# Fitting a nanobody to a mixed surface on RuvA

An exposed hydrophobic patch bordered by polar and charged groups poses an awkward chemical problem. A binder must cover the greasy part closely while supplying partners for the nearby amides and charges that it strips of water. The site studied here was such a surface on RuvA from Thermodesulfobacteriota, a subunit of the Holliday junction branch migration complex.

Target sequence: MLYQLKGIVKEINPPNKLILQTNECIFWEILIPFNLIEILKENFLEKETLFYVVPILRKNEYIEIYGFLDKEERELFIKLNTLSRIGPKLALNLLSIFSPETLRRIILDKRVQELSKVPGIGPKRAEKLYLELKSLFLKPSQKGIILPPEKEILLEEAKSCLMSLGFQSKEVEKVLYQVFEEKDSLDTLIKKALKEFSPKLKEETFKE

Starting nanobody (VHH): EVQLVESGGGLVQAGGSLRLSCVASGITFSGSYMAWYRQPPGNERDWVATILRDNTAYADSVKGRFTVSRDNAKNTLYLQMNSLEPEDTATYYCWDNGNKIWGQGTLVTVSS

The predicted pose of the binder on its target:
């Protein structure tokens, strides 16, 4: 699928659009984070620029192309759009206000009030938005979430133990992700995980 | 609190090369949008080069001769200057758009 476009920035159309020329005949309208408008006008008008893009079909009627200057922003935009209450426009506005690292820090530090910096988000909507974003950033096994080293070690030890008992790596990671709590000891974590496997063990020993 | 310190300037003969460094100190180096500017003696500050994430842009007068790059591990922005001309004589300044700060400058003198 369309992943990136490299071309000449021909037009910059506030608040959040630009026209990228990739060859003599093809000009792309790209929706970008609105904080890039002034930045690109300063030094990148008529300059070759690379955008990481996400095409989105809207209402089965037309395609919008969303563009970002780095890959991490593109990947987070895609993940944000998997959340039921976050559409492409809100995801773009989030990334216009916050870098991926800053957004992660806001969620980890429970700084809910800062989400109100996003256009159209008041204090009440900021709380709802925080809950949606929390599921994306606070999963212990998810890449990009920073855990204390001892907790990372704990999860690896539990994974190794469960795999030595014959469980598959992906299944083990899934179950550990579901049951992990920061206060858990190794024994407690393994015990919780084994309880999640119990229905599967009963099915295997069916009978007979 | 955040400071930019340029170095690597000096006297060089025309046709020569210099590498300027700009080291960011203090808070974590963002590095996402930084630039080099220069101020020739008795003139206004002119844009030289910009790095924006994975993109670079150059003033026409230096394109093909100068290369901007960065090393995030060292919190350092570089300007490699090749095929230097007397017209490149200036004080070179580092600009960090994220923090809206300038460095103190480093003088480059290109003799004919």
């Amino acid at each position: 699928m369309l992943y990136q476009l490299k071309g000449i920035v021909k037009e910059i159309n506030p608040p959040n659009k630009l026209i990228l020329q990739t060859n003599e005949c093809i000009f792309w309208e790209i929706l970008i984070p609105f904080n890039l408008i002034e930045i690109l006008k300063e030094n990148f008008l008529e300059k070759e620029t690379l955008f990481y893009v996400v095409p989105i079909l809207r209402k089965n009627e037309y395609i919008e192309i969303y563009g970002f200057l780095d890959k991490e922003e593109r990947e987070l935009f895609i993940k944000l759009n998997t959340l039921s209450r976050i559409g492409p426009k809100l995801a773009l506005n989030l990334l216009s206000i916050f870098s991926p690292e800053t957004l992660r820090r806001i969620i980890l530090d429970k700084r809910v009030q800062e989400l109100s910096k996003v256009p159209g988000i008041g204090p009440k909507r900021a709380e709802k938005l925080y809950l949606e974003l929390k599921s994306l950033f606070l999963k212990p096994s998810q890449k990009g979430i920073i855990l204390p080293p001892e907790k990372e070690i704990l999860l690896e030890e539990a994974k190794s133990c469960l795999m030595s008992l014959g469980f598959q790596s992906k299944e083990v990671e899934k179950v550990l992700y579901q049951v992990f709590e920061e206060k858990d000891s190794l024994d407690t974590l393994i015990k919780k995980a084994l309880k999640e496997f119990s229905p599967k063990l009963k099915e295997e020993t069916f009978k007979e | 609190e955040v400071q930019l310190v340029e170095s690597g300037g000096g006297l060089v003969q025309a046709g020569g090369s210099l590498r300027l460094s700009c080291v960011a100190s203090g808070i974590t180096f963002s590095g996402s949008y930084m630039a080099w500017y220069r101020q020739p003696p008795g003139n206004e500050r002119d844009w030289v080069a910009t790095i924006l994430r994975d993109n670079t842009a150059y003033a026409d007068s230096v394109k093909g001769r100068f290369t901007v790059s960065r090393d995030n591990a060292k919190n350092t922005l570089y300007l490699q200057m090749n095929s230097l001309e007397p017209e490149d004589t200036a004080t070179y300044y580092c600009w960090d758009n994220g923090n809206k700060i300038w460095g103190q400058g480093t003088l480059v003198t290109v003799s004919s």

Residues are numbered sequentially along each chain, not by an antibody scheme. All structures and all changes in binding were computed, and none was measured. Each mutant was built from the best design so far, called the parent, and compared with it.

## The hydrophobic patch and its acidic border

In the starting model, the binder's CDR2 made most of the contacts, with Leu52 covering the target's Ile39, Phe44 and Leu69. Tyr33 reached in from CDR1. From the framework, Trp47 touched the target's Asn43 and Asp60 paired with its Lys47.

The L52K/R53H mutant was predicted to bind far less tightly than the parent. Besides the hydrophobic contacts of Leu52, the edits put at risk those of the binder's Arg53, which had rested on target Leu69 and formed salt bridges with Asp70 and Glu73. The mutant could not be placed reliably, so its contacts were unknown. Lysine plausibly brought a charge into the greasy patch, while histidine, shorter than arginine and mostly neutral, was a weak partner for the acids.

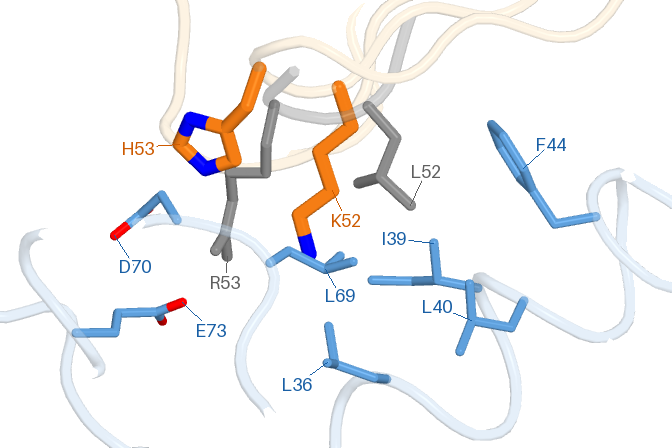
L52K/R53H laid onto the parent's pose near target Ile39, Phe44, Leu69, Asp70 and Glu73, with old side chains gray, new ones orange and target residues blue. These views use one predicted model apiece and draw its polar contacts as dashes; the discussion ignores those that don't recur across predictions.

R53N/A57W was likely a much poorer binder, according to the prediction, and it too lacked a dependable binding mode. Asparagine removed the positive charge facing the target's acids. The binder's Ala57 had sat against target Phe44, where an indole may have been too bulky.

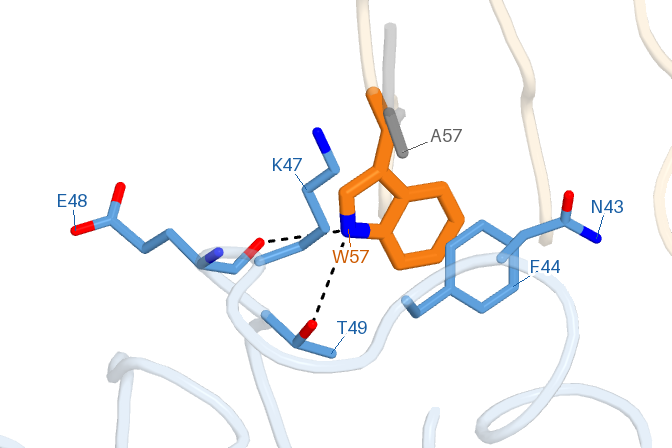
A57W with target Asn43, Phe44, Lys47, Glu48 and Thr49.

With Y33Q/R53E/N55S, predicted binding fell sharply. The binder's Tyr33 had touched target Ile39 and hydrogen-bonded to Glu42 and Asn43. Its Asn55 had contacted Phe44 and Thr49 and bonded to the backbone of Leu50. No trustworthy complex emerged. Glutamate facing Asp70 and Glu73 suggested repulsion, but the other edits could also have contributed.

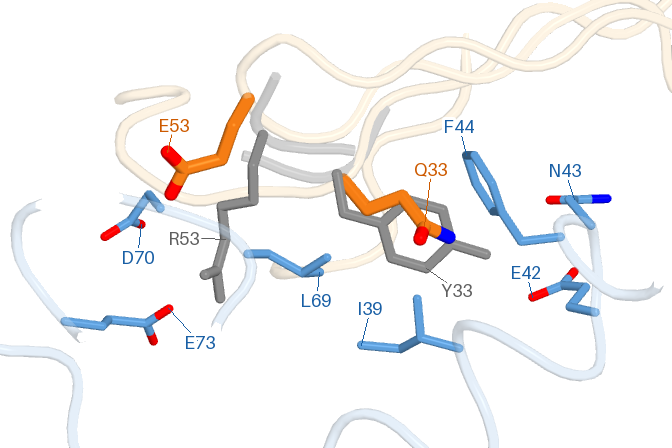
Y33Q/R53E laid onto the parent's pose near target Ile39, Glu42, Asn43, Asp70 and Glu73.

For Y33R/N55G, computed affinity was severely compromised, and the model settled on no clear pose. Arginine could in principle have paired with target Glu42, though its broad guanidinium group may not have fitted. Glycine removed the side chain that had reached toward the target's strand at Thr49 and Leu50, and may also have loosened CDR2.

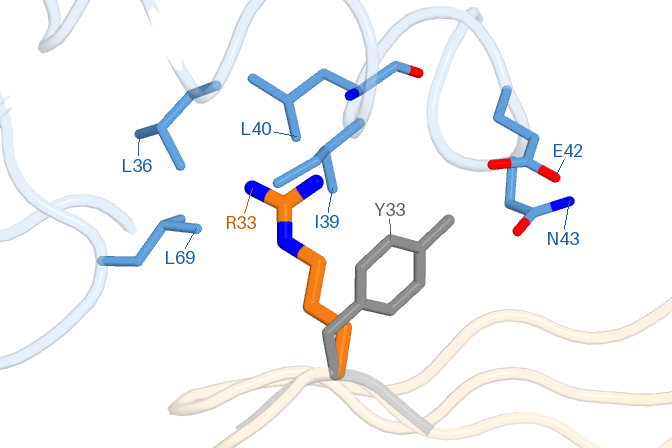
Y33R laid onto the parent's pose near target Ile39, Glu42 and Asn43.

The predicted outcome for Y33V/R53E was a large loss, again without a credible placement. Valine could not replace the side-chain hydrogen bonds of Tyr33, and glutamate once more set a negative charge toward the target's acidic border. Both mutants containing R53E had also changed binder position 33, so the cost of charge reversal alone remained unknown.

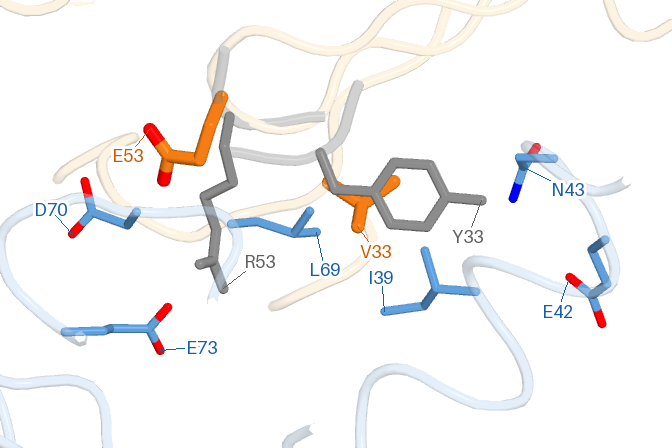
Y33V/R53E with target Ile39, Glu42, Asn43, Leu69, Asp70 and Glu73.

## The CDR2 turn and the target's strand

The D54E/T56V mutant was predicted to bind more tightly than the parent. The binder's Asp54 had only grazed target Tyr52 and Leu69, whereas Glu54 lay against Tyr52 and hydrogen-bonded to it. The extra methylene probably supplied the necessary reach. Val56, like the threonine before it, merely brushed target Phe44, and the binder's Tyr33 lost its bond to Asn43. The contacts pointed to Glu54 as the useful change, although it was not tested alone. Both edits were carried forward.

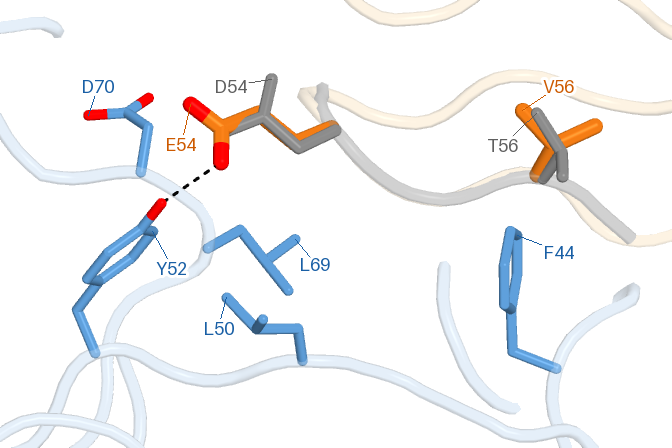
D54E/T56V with target Phe44, Tyr52 and Leu69.

T50A/V56Y was modelled as a likely poorer binder than this new parent. The binder's Thr50 had touched target Asn43 and Phe44 and hydrogen-bonded to Asn43. Alanine kept only the Phe44 contact, while Tyr56, for all its size, still hardly reached that ring. Elsewhere on the binder, Tyr33 regained its bond to Asn43, but Glu54 lost its packing against target Tyr52 and Asn55 its contact with Phe44. Removal of the hydroxyl at position 50 was a reasonable suspect.

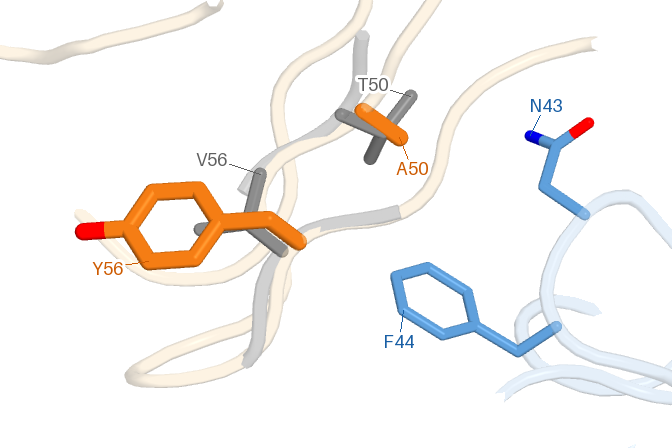
T50A/V56Y with target Asn43 and Phe44.

R53N/E54K lowered predicted binding. Asn53 still touched target Leu69, but the salt bridges to Asp70 and Glu73 disappeared. Lys54 kept a hydrogen bond to target Tyr52 without the packing that glutamate had provided. Moving the positive charge one residue along the loop thus did not restore the ion pairs, which suggested that its placement mattered.

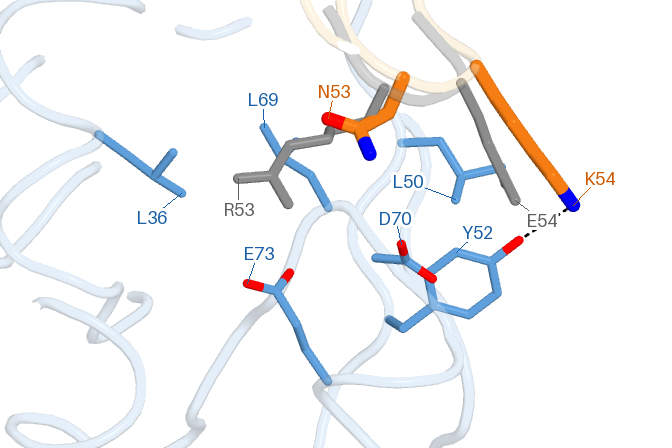
R53N/E54K with target Tyr52, Leu69, Asp70 and Glu73.

Modelled affinity for L52Y/E54K was badly compromised, and no reliable complex was obtained. Lys54 had been compatible with a defined pose in the preceding mutant, so suspicion fell mainly on the binder's new Tyr52. A rigid ring with a polar tip may have been unsuited to the space that leucine had filled between target Ile39, Phe44 and Leu69.

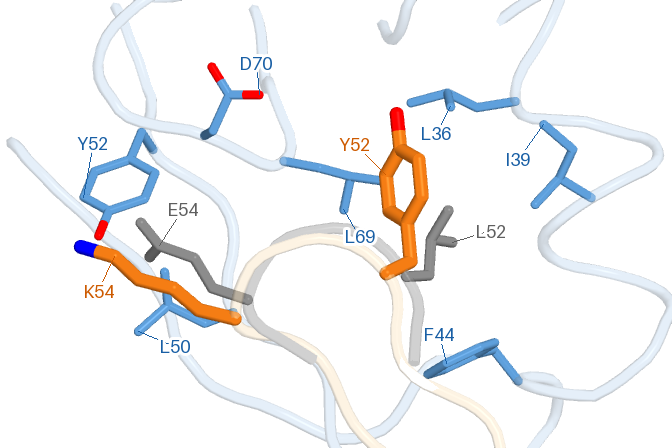
L52Y/E54K laid onto the parent's pose near target Ile39, Phe44, Tyr52 and Leu69.

Y33H/N55R came out as a large predicted loss, with its placement uncertain. Histidine may have been too short to preserve the contacts of Tyr33 with target Ile39 and Glu42. Arginine replaced the compact amide that had bonded to the backbone of target Leu50. Serine, glycine and arginine at binder position 55 had now all accompanied large losses, though always with an edit at position 33.

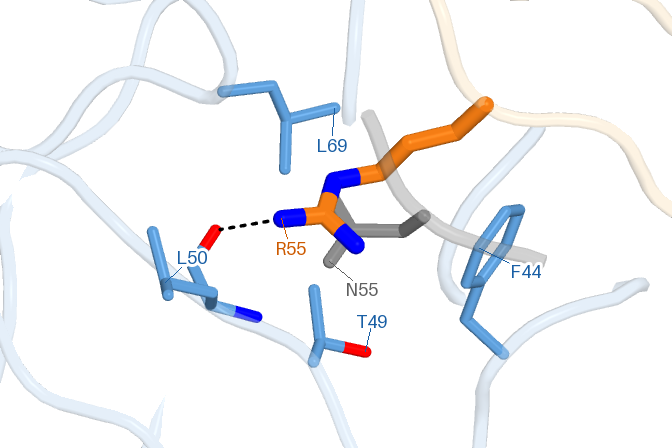
N55R with target Phe44, Thr49, Leu50 and Leu69.

## The surface around Ile39 and Glu42

The Y33K/L52I/R53K mutant was expected to bind more tightly than the parent. Where Tyr33 had touched target Ile39 and hydrogen-bonded to Glu42, Lys33 bonded to the Ile39 backbone and formed a salt bridge with Glu42. Ile52 preserved the contacts with Ile39, Phe44 and Leu69. Lys53 lay against Leu69 and Asp70 and kept the salt bridge to Asp70, giving up the one to Glu73.

Charge alone did not obviously account for this result, since arginine at binder position 33 had appeared in a poor mutant, albeit alongside N55G. Lysine's compact ammonium group may have suited the space between a backbone carbonyl and a carboxylate. The credit could not be divided, and all three edits passed into the next parent.

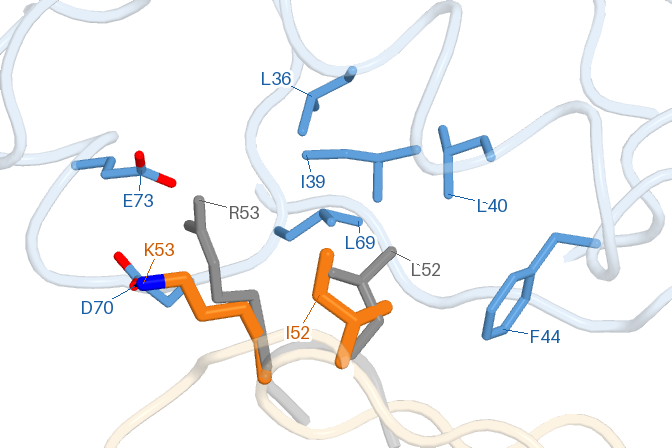
L52I/R53K with target Ile39, Phe44, Leu69, Asp70 and Glu73.

A57V/N97Y was likely a far poorer binder by the same calculations. Val57 touched target Phe44 and Lys47, as alanine had in the parent. In CDR3, Asn97 had made no steady contact, whereas Tyr97 reached target Ile39 and hydrogen-bonded to Asn43. The binder's Asn55 also gained packing against Leu50. However, Lys33 lost both its backbone bond to Ile39 and its salt bridge with Glu42, and Thr50 packed less well against Asn43. The new ring may have displaced Lys33, trading valuable interactions for lesser ones.

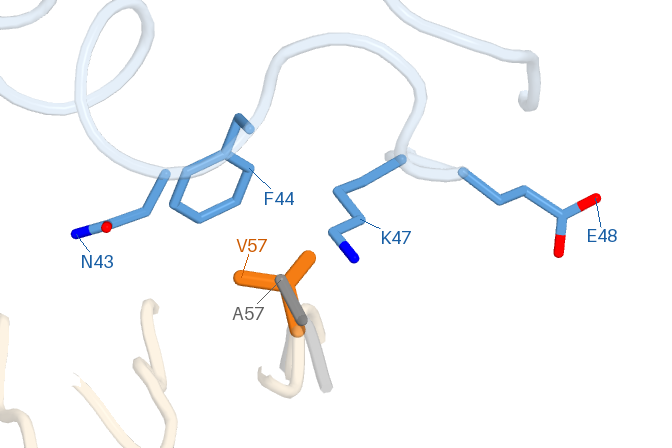
A57V with target Asn43, Phe44, Lys47 and Glu48.

## The loop at Asn43 and Phe44

With T50R/E54L, computed binding dropped steeply, and the model offered no convincing pose. Arginine was probably too long for the place where the binder's Thr50 had met target Asn43 and Phe44. Leucine's side chain could not make the hydrogen bond that Glu54 had formed with target Tyr52.

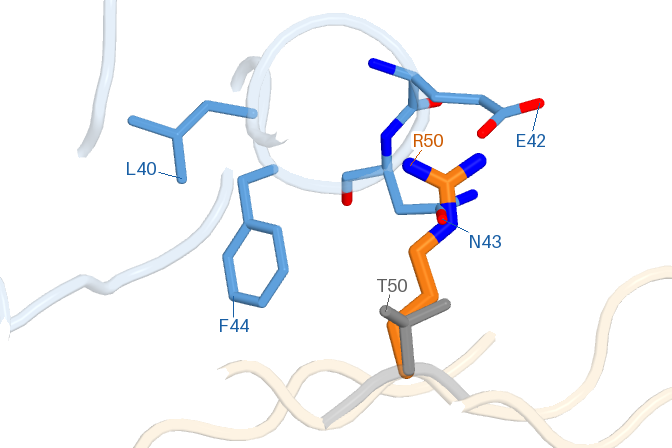
T50R laid onto the parent's pose near target Glu42, Asn43 and Phe44.

Predicted affinity for K53R/E54D/A57S was strongly compromised. Arg53 recovered the salt bridge to target Glu73 while keeping Asp70, but the shorter Asp54 lost the hydrogen bond to Tyr52. Ser57 bonded to the backbone of target Asn43 and touched Asn43 and Phe44, in place of alanine's contacts with Phe44 and Lys47. The lost Tyr52 bond fitted the earlier result for D54E/T56V, but the contacts did not explain so large a fall.

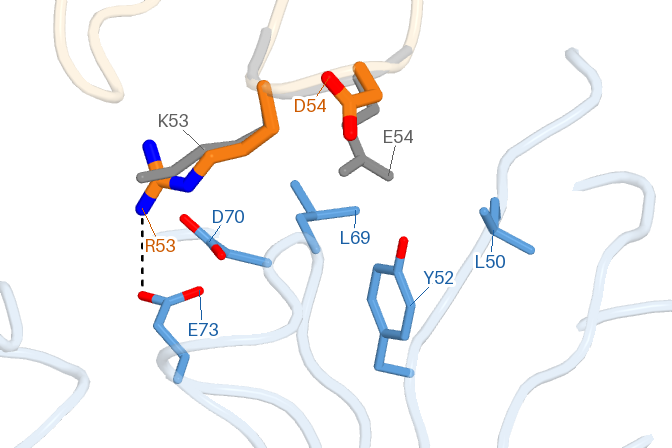
K53R/E54D with target Tyr52, Leu69, Asp70 and Glu73.

The predicted outcome for F29I/T50S was a gain. Neither phenylalanine nor isoleucine at binder position 29 made steady contact with the target. Ser50 kept threonine's hydrogen bond to target Asn43 and its contacts with Asn43 and Phe44. The binder's Lys33 gained a bond to the Glu42 backbone, while Asn55 lost touch with Phe44. Either the missing methyl group or a change within CDR1 could have allowed this small rearrangement. Both edits were kept.

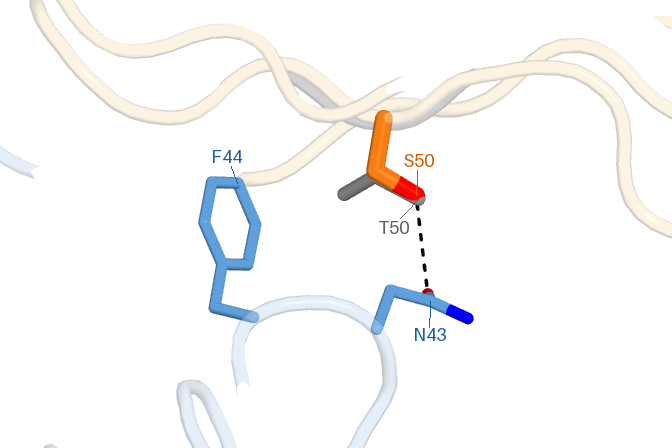
T50S with target Asn43 and Phe44.

## The assembled interface

The best design overall carried F29I/Y33K/T50S/L52I/R53K/D54E/T56V. It was predicted to bind far better than the starting nanobody, and its interface was modelled with confidence.

Final sequence: EVQLVESGGGLVQAGGSLRLSCVASGITISGSKMAWYRQPPGNERDWVASIIKENVAYADSVKGRFTVSRDNAKNTLYLQMNSLEPEDTATYYCWDNGNKIWGQGTLVTVSS

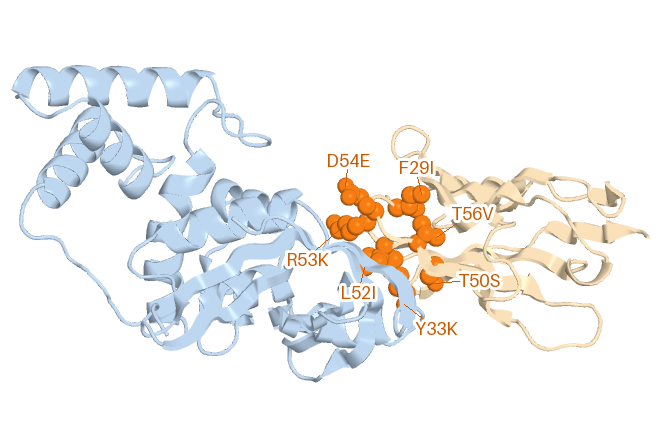
The final complex, with the target pale blue, the binder pale orange and side chains that differ from the start shown as orange spheres.

## What this target asks of a binder

The predictions favored a branched aliphatic side chain at binder position 52, covering target Ile39, Phe44 and Leu69. Beside it they favored lysine at 33 for Glu42 and the nearby backbone, and a positive charge at 53 for Asp70. Pairing with Glu73 appeared dispensable.

The polar contacts seemed to depend on length. The preferred binder residues were a small hydroxyl at 50 for target Asn43, glutamate at 54 for Tyr52, and asparagine at 55 for the Leu50 backbone. Alanine remained at 57, against Phe44 and Lys47. The framework also took part, with the binder's Trp47 bonding to target Asn43, and its Asp60 and the backbone of its Tyr58 engaging target Lys47. Binder positions 29 and 56 made little or no contact.

The predictions argued against charged or aromatic residues at 52, neutral or acidic ones at 53, bulk at 50, replacement of Asn55 or Ala57, and CDR3 additions that disturbed Lys33. Because every mutant combined edits, these preferences remained inferences about individual positions.